Engineer: How does a small helical binder hold on to a surface that mixes acidic side chains with exposed hydrophobic ones? The target is a SnoaL-like domain-containing protein from Sphingomonadaceae, and the binder has 71 residues.

Target sequence: MTETAVADTLAIQRLKAIYCEGADLLPTDAERAAEVLTSVFTADATADYGAGLLEGREAIVGFLVSQISPVRAWLWHAIHSPLIDVDGDDAEARWTIVAMMRDKGSETIERAYGRYADRLIRTPDGWRIAAMRWIEEARA

Starting binder: MKKKKKFKLFKLVLASFKYQINFFKNNPENPGAPKFAYKSFKNSYKFLRKAGFKISKKDFLLKMLYLLFYQ

A model of the two together, with the target as the first chain:
Amino acid sequence: MTETAVADTLAIQRLKAIYCEGADLLPTDAERAAEVLTSVFTADATADYGAGLLEGREAIVGFLVSQISPVRAWLWHAIHSPLIDVDGDDAEARWTIVAMMRDKGSETIERAYGRYADRLIRTPDGWRIAAMRWIEEARA
Amino acid sequence: MKKKKKFKLFKLVLASFKYQINFFKNNPENPGAPKFAYKSFKNSYKFLRKAGFKISKKDFLLKMLYLLFYQ
Repeated sequence: MTETAVADTLAIQRLKAIYCEGADLLPTDAERAAEVLTSVFTADATADYGAGLLEGREAIVGFLVSQISPVRAWLWHAIHSPLIDVDGDDAEARWTIVAMMRDKGSETIERAYGRYADRLIRTPDGWRIAAMRWIEEARA
Repeated sequence: MKKKKKFKLFKLVLASFKYQINFFKNNPENPGAPKFAYKSFKNSYKFLRKAGFKISKKDFLLKMLYLLFYQ
């Protein structure tokens, strides 16, 4: 693995961690969450959270703030086991995730178990998520 | 909330709206599609009200239907 490939792998891990921080802000600071989440996607990025394809960064961030922020009282992503393959200015990455959440008006913490499968590209401003797919394995 | 920040959040909700409505139109056989569409509308309305937009639920519904059919 080249020195550049190691640096790229670390940058991609940092980028996904920033995504998770932005997502975890949705219940408590939707405005800041929108700023952080906007910063991690390419303008024409796509995302699939299990209900069809969201096309464009604004549609992705709009979906998250409109569908998560008013419902969740608390949200937290436990992300691990990165598998990152860098090929020049393109990368593919996968993670294992437990997303934990509590809805407003509930005392129950719910959990979603799954994976992210992402495509990333290097831009002049750094690595960005170009496509994201949530693959749910279980929910409890 | 500042007017510029409220307008930006409103634009984000509108930008996602095509996707949310098109999911319902493209999945009419899905028994959950009407519930999904209603839930998405309800959540979007709650978000905009919390962000300080003074719009009635009825007016918001009419605006969303207009955007769907006249774009």

Analyst: It has to cover the greasy parts without burying unpaired charges. Every effect here comes from comparing predicted interfaces, so structures and outcomes alike are computed, not measured.

Engineer: The first mutation is K50E, in the binder's second helix. The starting design has no reliable pose, so the lysine has no contacts to go by.

Analyst: It ranks better and becomes the incumbent, the design to beat. E50 forms a salt bridge with target K104. Reversing the charge probably turns a repulsion into an attraction.

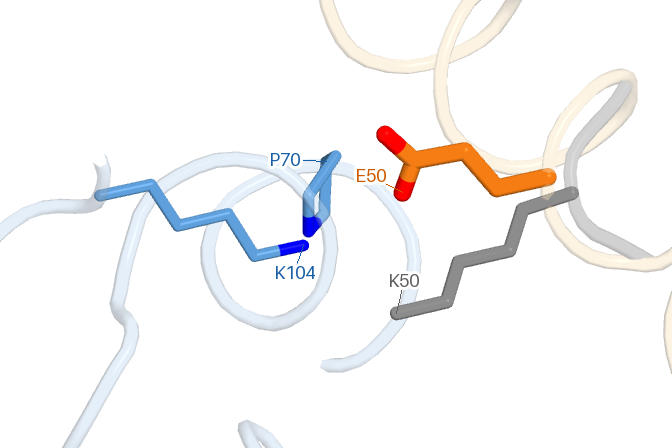
K50E near target P70 and K104, with the old side chain gray, the new one orange and target residues blue, as in all close-ups. The close-ups each come from a single predicted structure, whose polar contacts are dashed; the text follows the consensus of the predictions, so the two can differ.

Engineer: What about A15E, Q20H and F47W? In the first helix, A15 rests on target E58 and Q20 on target F63. In the second, F47 lies against target A30, V65, S66, S69 and P70.

Analyst: That ranks far worse, with no dependable pose. A glutamate beside target E58 could be repelled, and tryptophan could overfill the phenylalanine's space, but the three effects can't be separated.

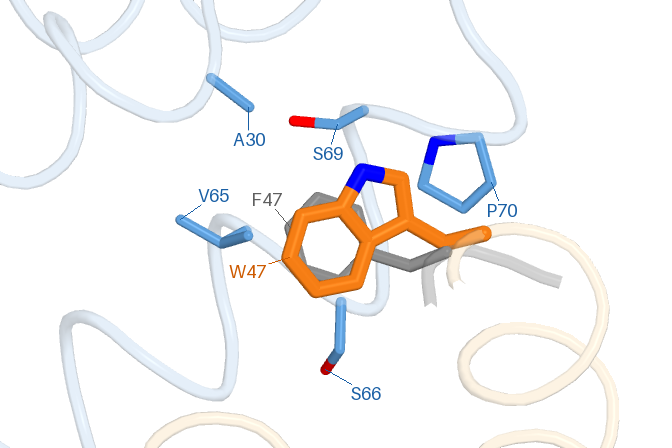
F47W with target A30, V65, S66, S69 and P70.

Engineer: Next are V13L, S16V and Y19F, all in the first helix. V13 touches target S66. S16 meets target A59, G62 and F63, hydrogen bonding to the F63 backbone. Y19 lies on target E55 and A59.

Analyst: The ranking is about level, so the incumbent stays. L13 only grazes target S66, and V16 loses the hydrogen bond and target A59. F19 shifts to target A51, G52, L53, L54 and F63. Gains and losses may cancel.

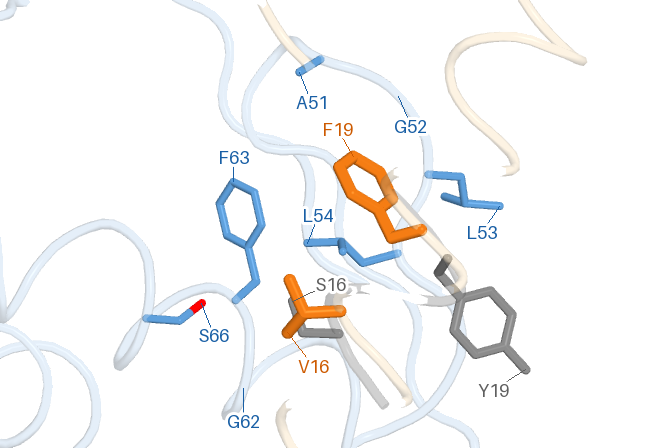
Y19F and S16V with target A51 through L54, G62, F63 and S66.

Engineer: And L12A? That first-helix leucine contacts target E58 and V61.

Analyst: The modelled interaction gets stronger, and the mutation is kept. A12 touches only target E58, while binder A15 now reaches target A59. A smaller side chain may let the helix settle closer.

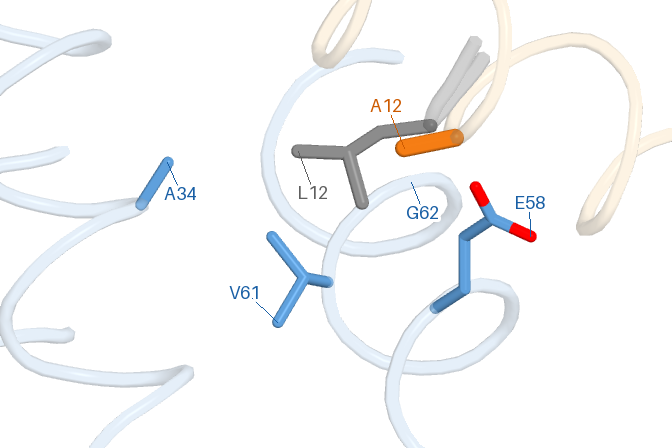
L12A with target A34, E58, V61 and G62.

Engineer: Take A15G, Q20H and N43V. A15 sits on target E58 and A59, and Q20 on target F63 and Q67. N43, in the second helix, hydrogen bonds to target Q67.

Analyst: The predicted effect is strongly negative, and no trustworthy pose emerges. Glycine tends to loosen helices, and valine's side chain cannot hydrogen bond. Q20H is now in two poor designs, though never alone.

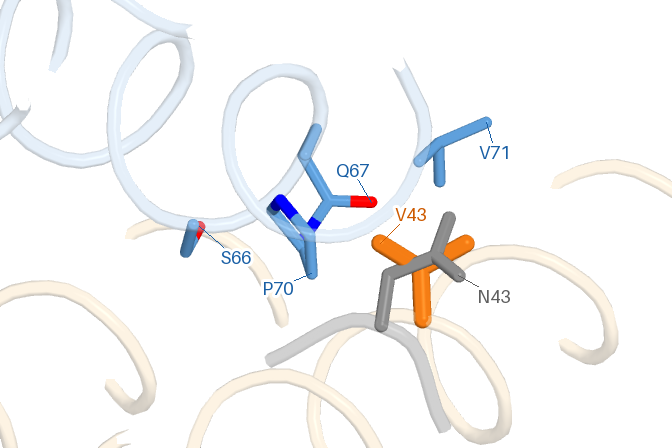
N43V with target S66, Q67, P70 and V71.

Engineer: What does Y19N do? The tyrosine currently covers target L54, E55 and A59.

Analyst: It is predicted to be harmless but no improvement, and Y19 stays. N19 still touches target L54 and A59 and hydrogen bonds to the target's E55 backbone. That bond may compensate for the lost ring.

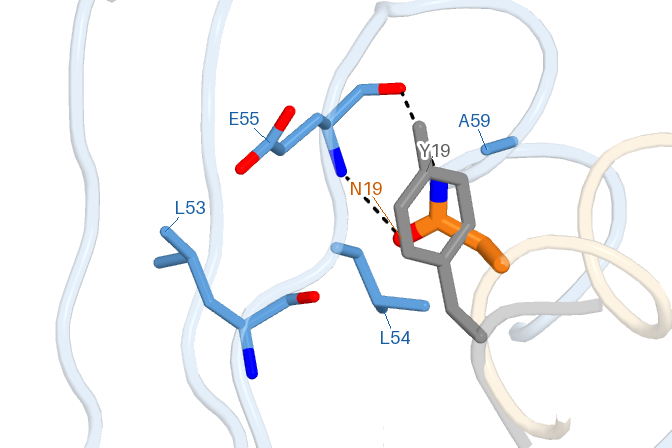
Y19N with target L53, L54, E55 and A59.

Engineer: Now S16A, F17M and E29G. S16 has its contacts with target A59, G62 and F63, including the backbone hydrogen bond. F17 in the first helix and E29 in a loop have no consistent partners.

Analyst: This design ranks better, and all three carry forward. A16 keeps the same neighbours without the bond, M17 and G29 stay off the interface, and binder Y19 gains a hydrogen bond to the target's E55 backbone. Alanine plausibly suits the close approach to target G62, though the credit is shared.

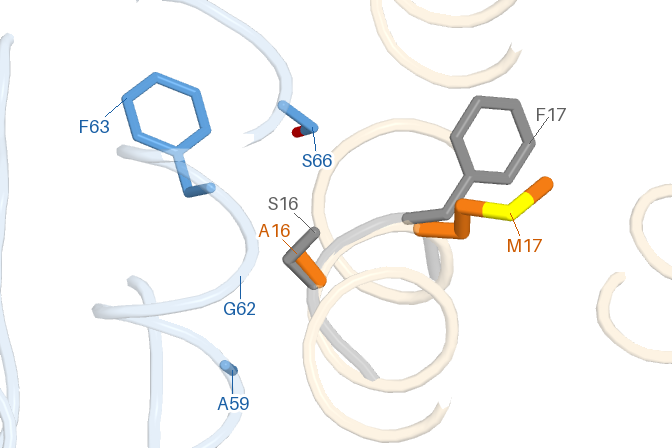
S16A and F17M with target A59, G62, F63 and S66.

Engineer: How about K5V, K11I and F47Q? In the first helix, K5 forms a salt bridge with target E35 and K11 brushes target E58. F47 occupies its patch around target V65 and P70.

Analyst: They are predicted to be very harmful, leaving the pose uncertain. Removing two positive charges near target glutamates could hurt, as could replacing the ring with a polar amide.

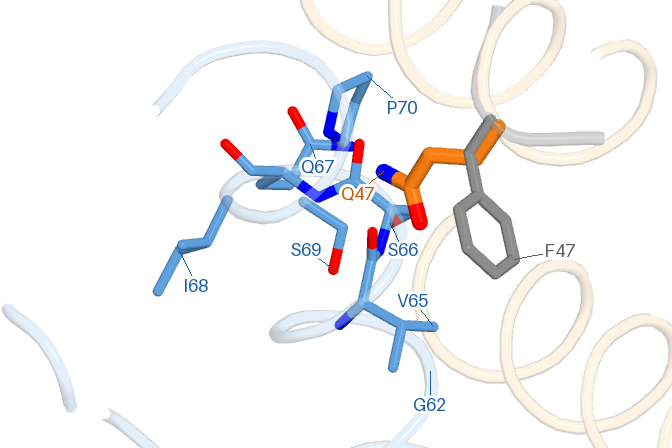
F47Q laid onto the earlier design's pose, with target G62 and V65 through P70.

Engineer: What about Y19F alone? Y19 touches target L54, E55 and A59, and has that bond to the E55 backbone.

Analyst: The modelled interaction gets weaker, so the tyrosine remains. F19 moves to target A51 through L54 and F63. Only a hydroxyl is removed, which suggests the new packing doesn't repay the lost bond and contacts in this design.

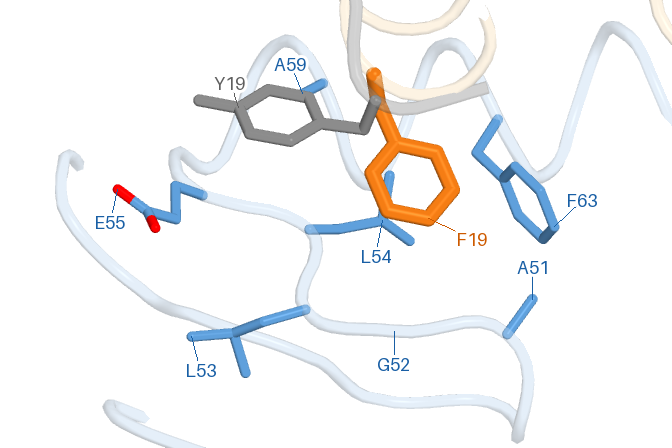
Y19F with target A51 through E55, A59 and F63.

Engineer: Then F23T, further along the first helix, where the ring rests on target A51.

Analyst: It ranks worse and is dropped. T23 hardly reaches target A51, and binder Y19 slides to target G52 and L53, losing A59 and the bond to E55. The large ring may both cover the target loop and position its neighbour.

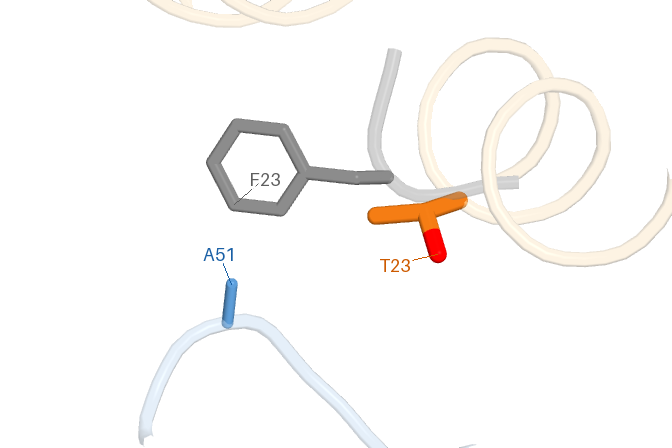
F23T with target A51.

Engineer: Consider Y19N, Q20V and A37F. Y19 holds target L54, E55 and A59, and Q20 leans on target F63. A37, in the second helix, has no regular contact.

Analyst: The predicted effect is strongly positive, making this the incumbent. N19 keeps target L54 and the E55 backbone bond, V20 meets target F63, and F37 has no stable partner. Elsewhere, binder F36 gains target F63, and binder S44 hydrogen bonds to target S66. Y19N was neutral earlier, so I suspect valine's hydrophobic fit or a repositioning of the second helix, but neither is isolated.

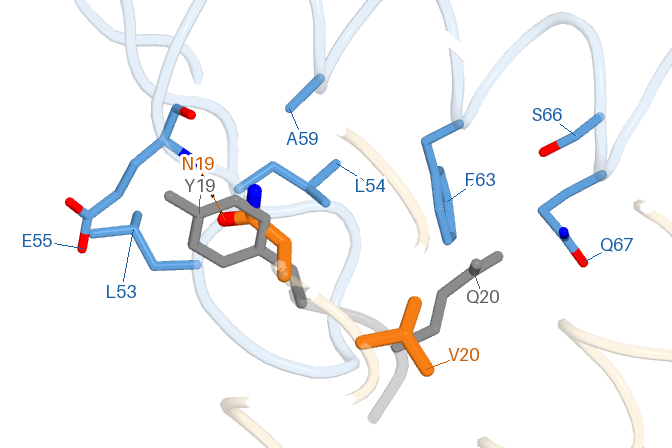
Y19N and Q20V with target L53, L54, E55, A59, F63, S66 and Q67.

Engineer: Next come F23Y, L68Y and Y70N. F23 lies over target A51 and G52. L68 in the third helix and Y70 in the tail make no lasting target contact.

Analyst: Together they are predicted to be helpful, and all are retained. Y23 covers the same two residues, and Y68 and N70 remain off the interface. The contacts don't explain the gain.

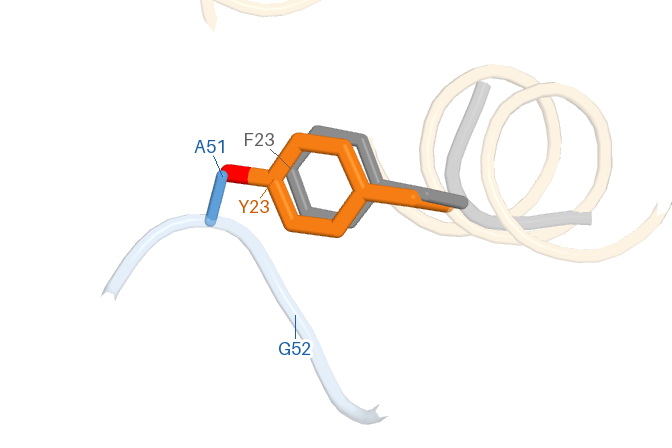
F23Y with target A51 and G52.

Engineer: And A51I, at the binder's own position 51? That second-helix alanine has no steady partner on the target.

Analyst: It ranks better and joins the incumbent. I51 has no steady partner either, but binder E50 now touches target P70, and binder M1 touches target E31. The effect is probably indirect, perhaps through packing within the binder.

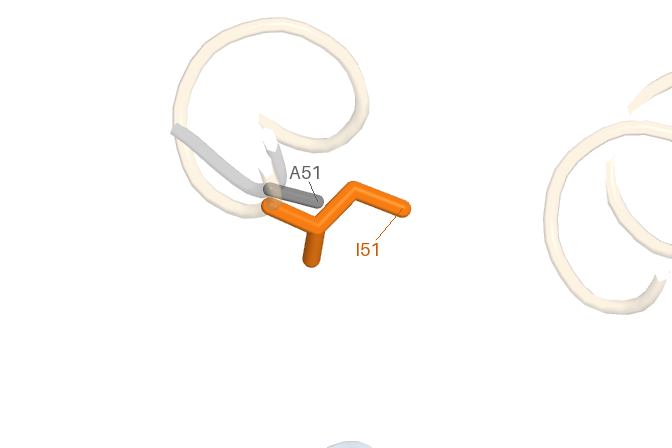
A51I, with no target residue close enough to draw.

Engineer: What of N19F, F53I and M64A? N19 touches target L54 and bonds to the E55 backbone. F53 in a loop and M64 in the third helix are off the interface.

Analyst: The modelled interaction is essentially unchanged, and none is adopted. F19 trades the bond for target A51 through L54 and F63, while I53 and A64 find no partners. Binder L9 gains target V65, but A16, V20 and Y23 each lose a contact. The ring may displace about as much packing as it adds.

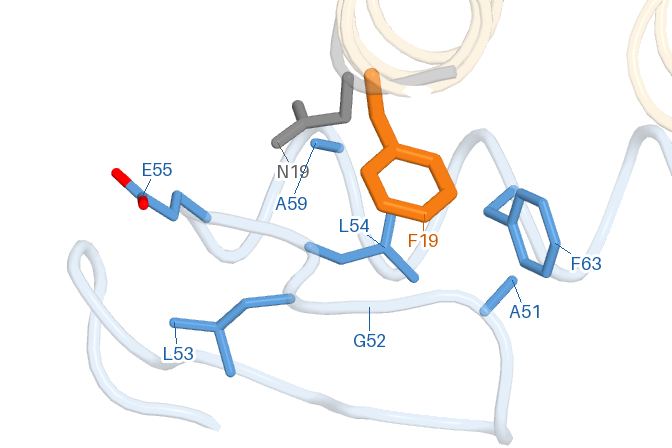
N19F with target A51 through E55, A59 and F63.

Engineer: Now A15E, F47K and E50D. A15 contacts target E58 and A59, F47 sits in its usual patch, and E50 touches target P70 and pairs with target K104.

Analyst: The design ranks far worse and has no convincing pose. It puts an acid by an acid and a charge in a largely nonpolar patch, and shortens a salt-bridging side chain. Any of these might be responsible.

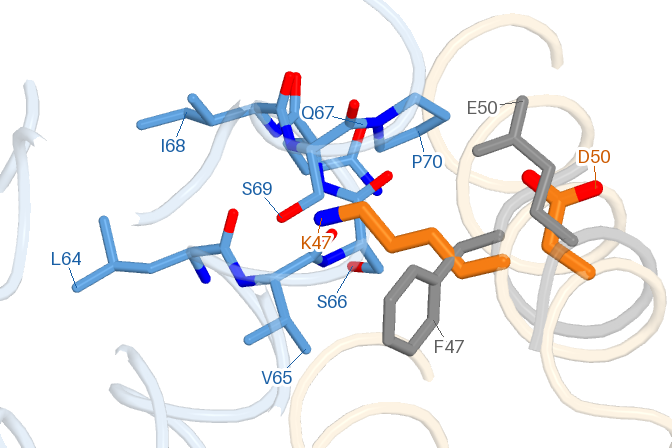
F47K and E50D laid onto the earlier design's pose, with target L64 through P70.

Engineer: What about N19L, K46Y and E50D? N19 and E50 have the contacts just described. K46, in the second helix, lies against target P70 and hydrogen bonds to its backbone.

Analyst: The modelled interaction gets much weaker, so the incumbent stands. L19 touches target G52, L53 and L54 without the backbone bond. Y46 has no steady contact, and D50 only skims target P70 and no longer pairs with target K104. Losing three polar links at once is the likely cost.

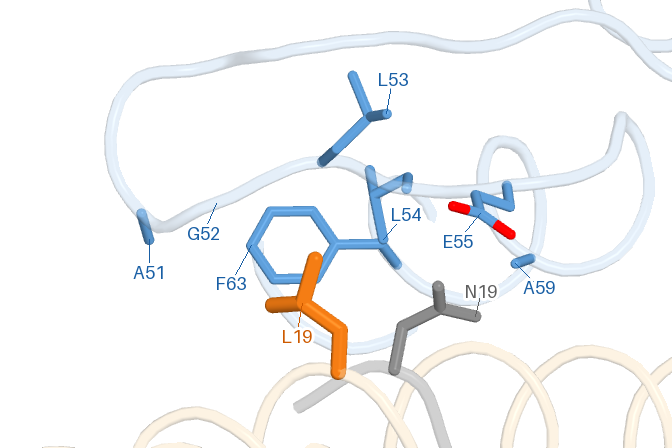
N19L with target A51 through E55, A59 and F63.

Engineer: Which design is best overall?

Analyst: The one completed by A51I. It ranks far better than the start and has a confidently predicted interface. It carries L12A, S16A, F17M, Y19N, Q20V, F23Y, E29G, A37F, K50E, A51I, L68Y and Y70N.

Final binder: MKKKKKFKLFKAVLAAMKNVINYFKNNPGNPGAPKFFYKSFKNSYKFLREIGFKISKKDFLLKMLYLYFNQ

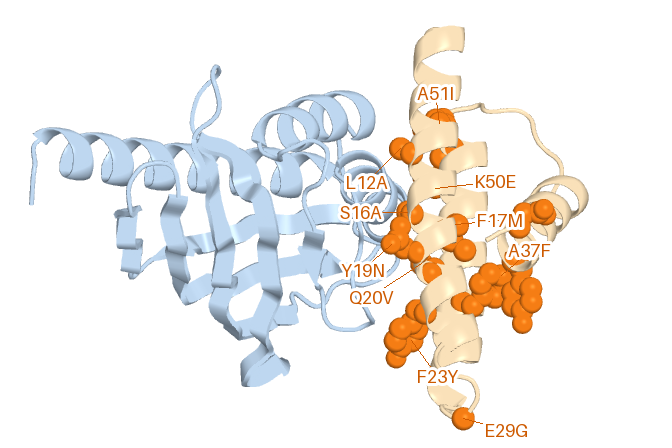
The whole final complex, with the target pale blue, the binder pale orange and side chains that differ from the start as orange spheres.

Engineer: So what does this target want from a binder?

Analyst: Along the first helix, the predictions favor small side chains at 12, 15 and 16, facing the target's E58 to F63 stretch. They favor a hydrogen bonder at 19 for the target's E55 backbone, though phenylalanine is tolerated in some combinations. Valine at 20 suits target F63, and an aromatic ring at 23 covers target A51 and G52. Binder K5 pairs with target E31 and E35.

On the second helix, the favored design puts F36 on target F63 and F47 in the patch around target V65 and P70. Its S40, N43 and S44 hydrogen bond to target Q67, and S44 also to S66. Its K46 bonds to the target's P70 backbone, and glutamate at 50 reaches target K104.

The predictions argue against lysine at 50 and threonine at 23. They also caution against glutamate or glycine at 15, histidine at 20, aspartate at 50 and replacing F47, although those changes appear only alongside other mutations.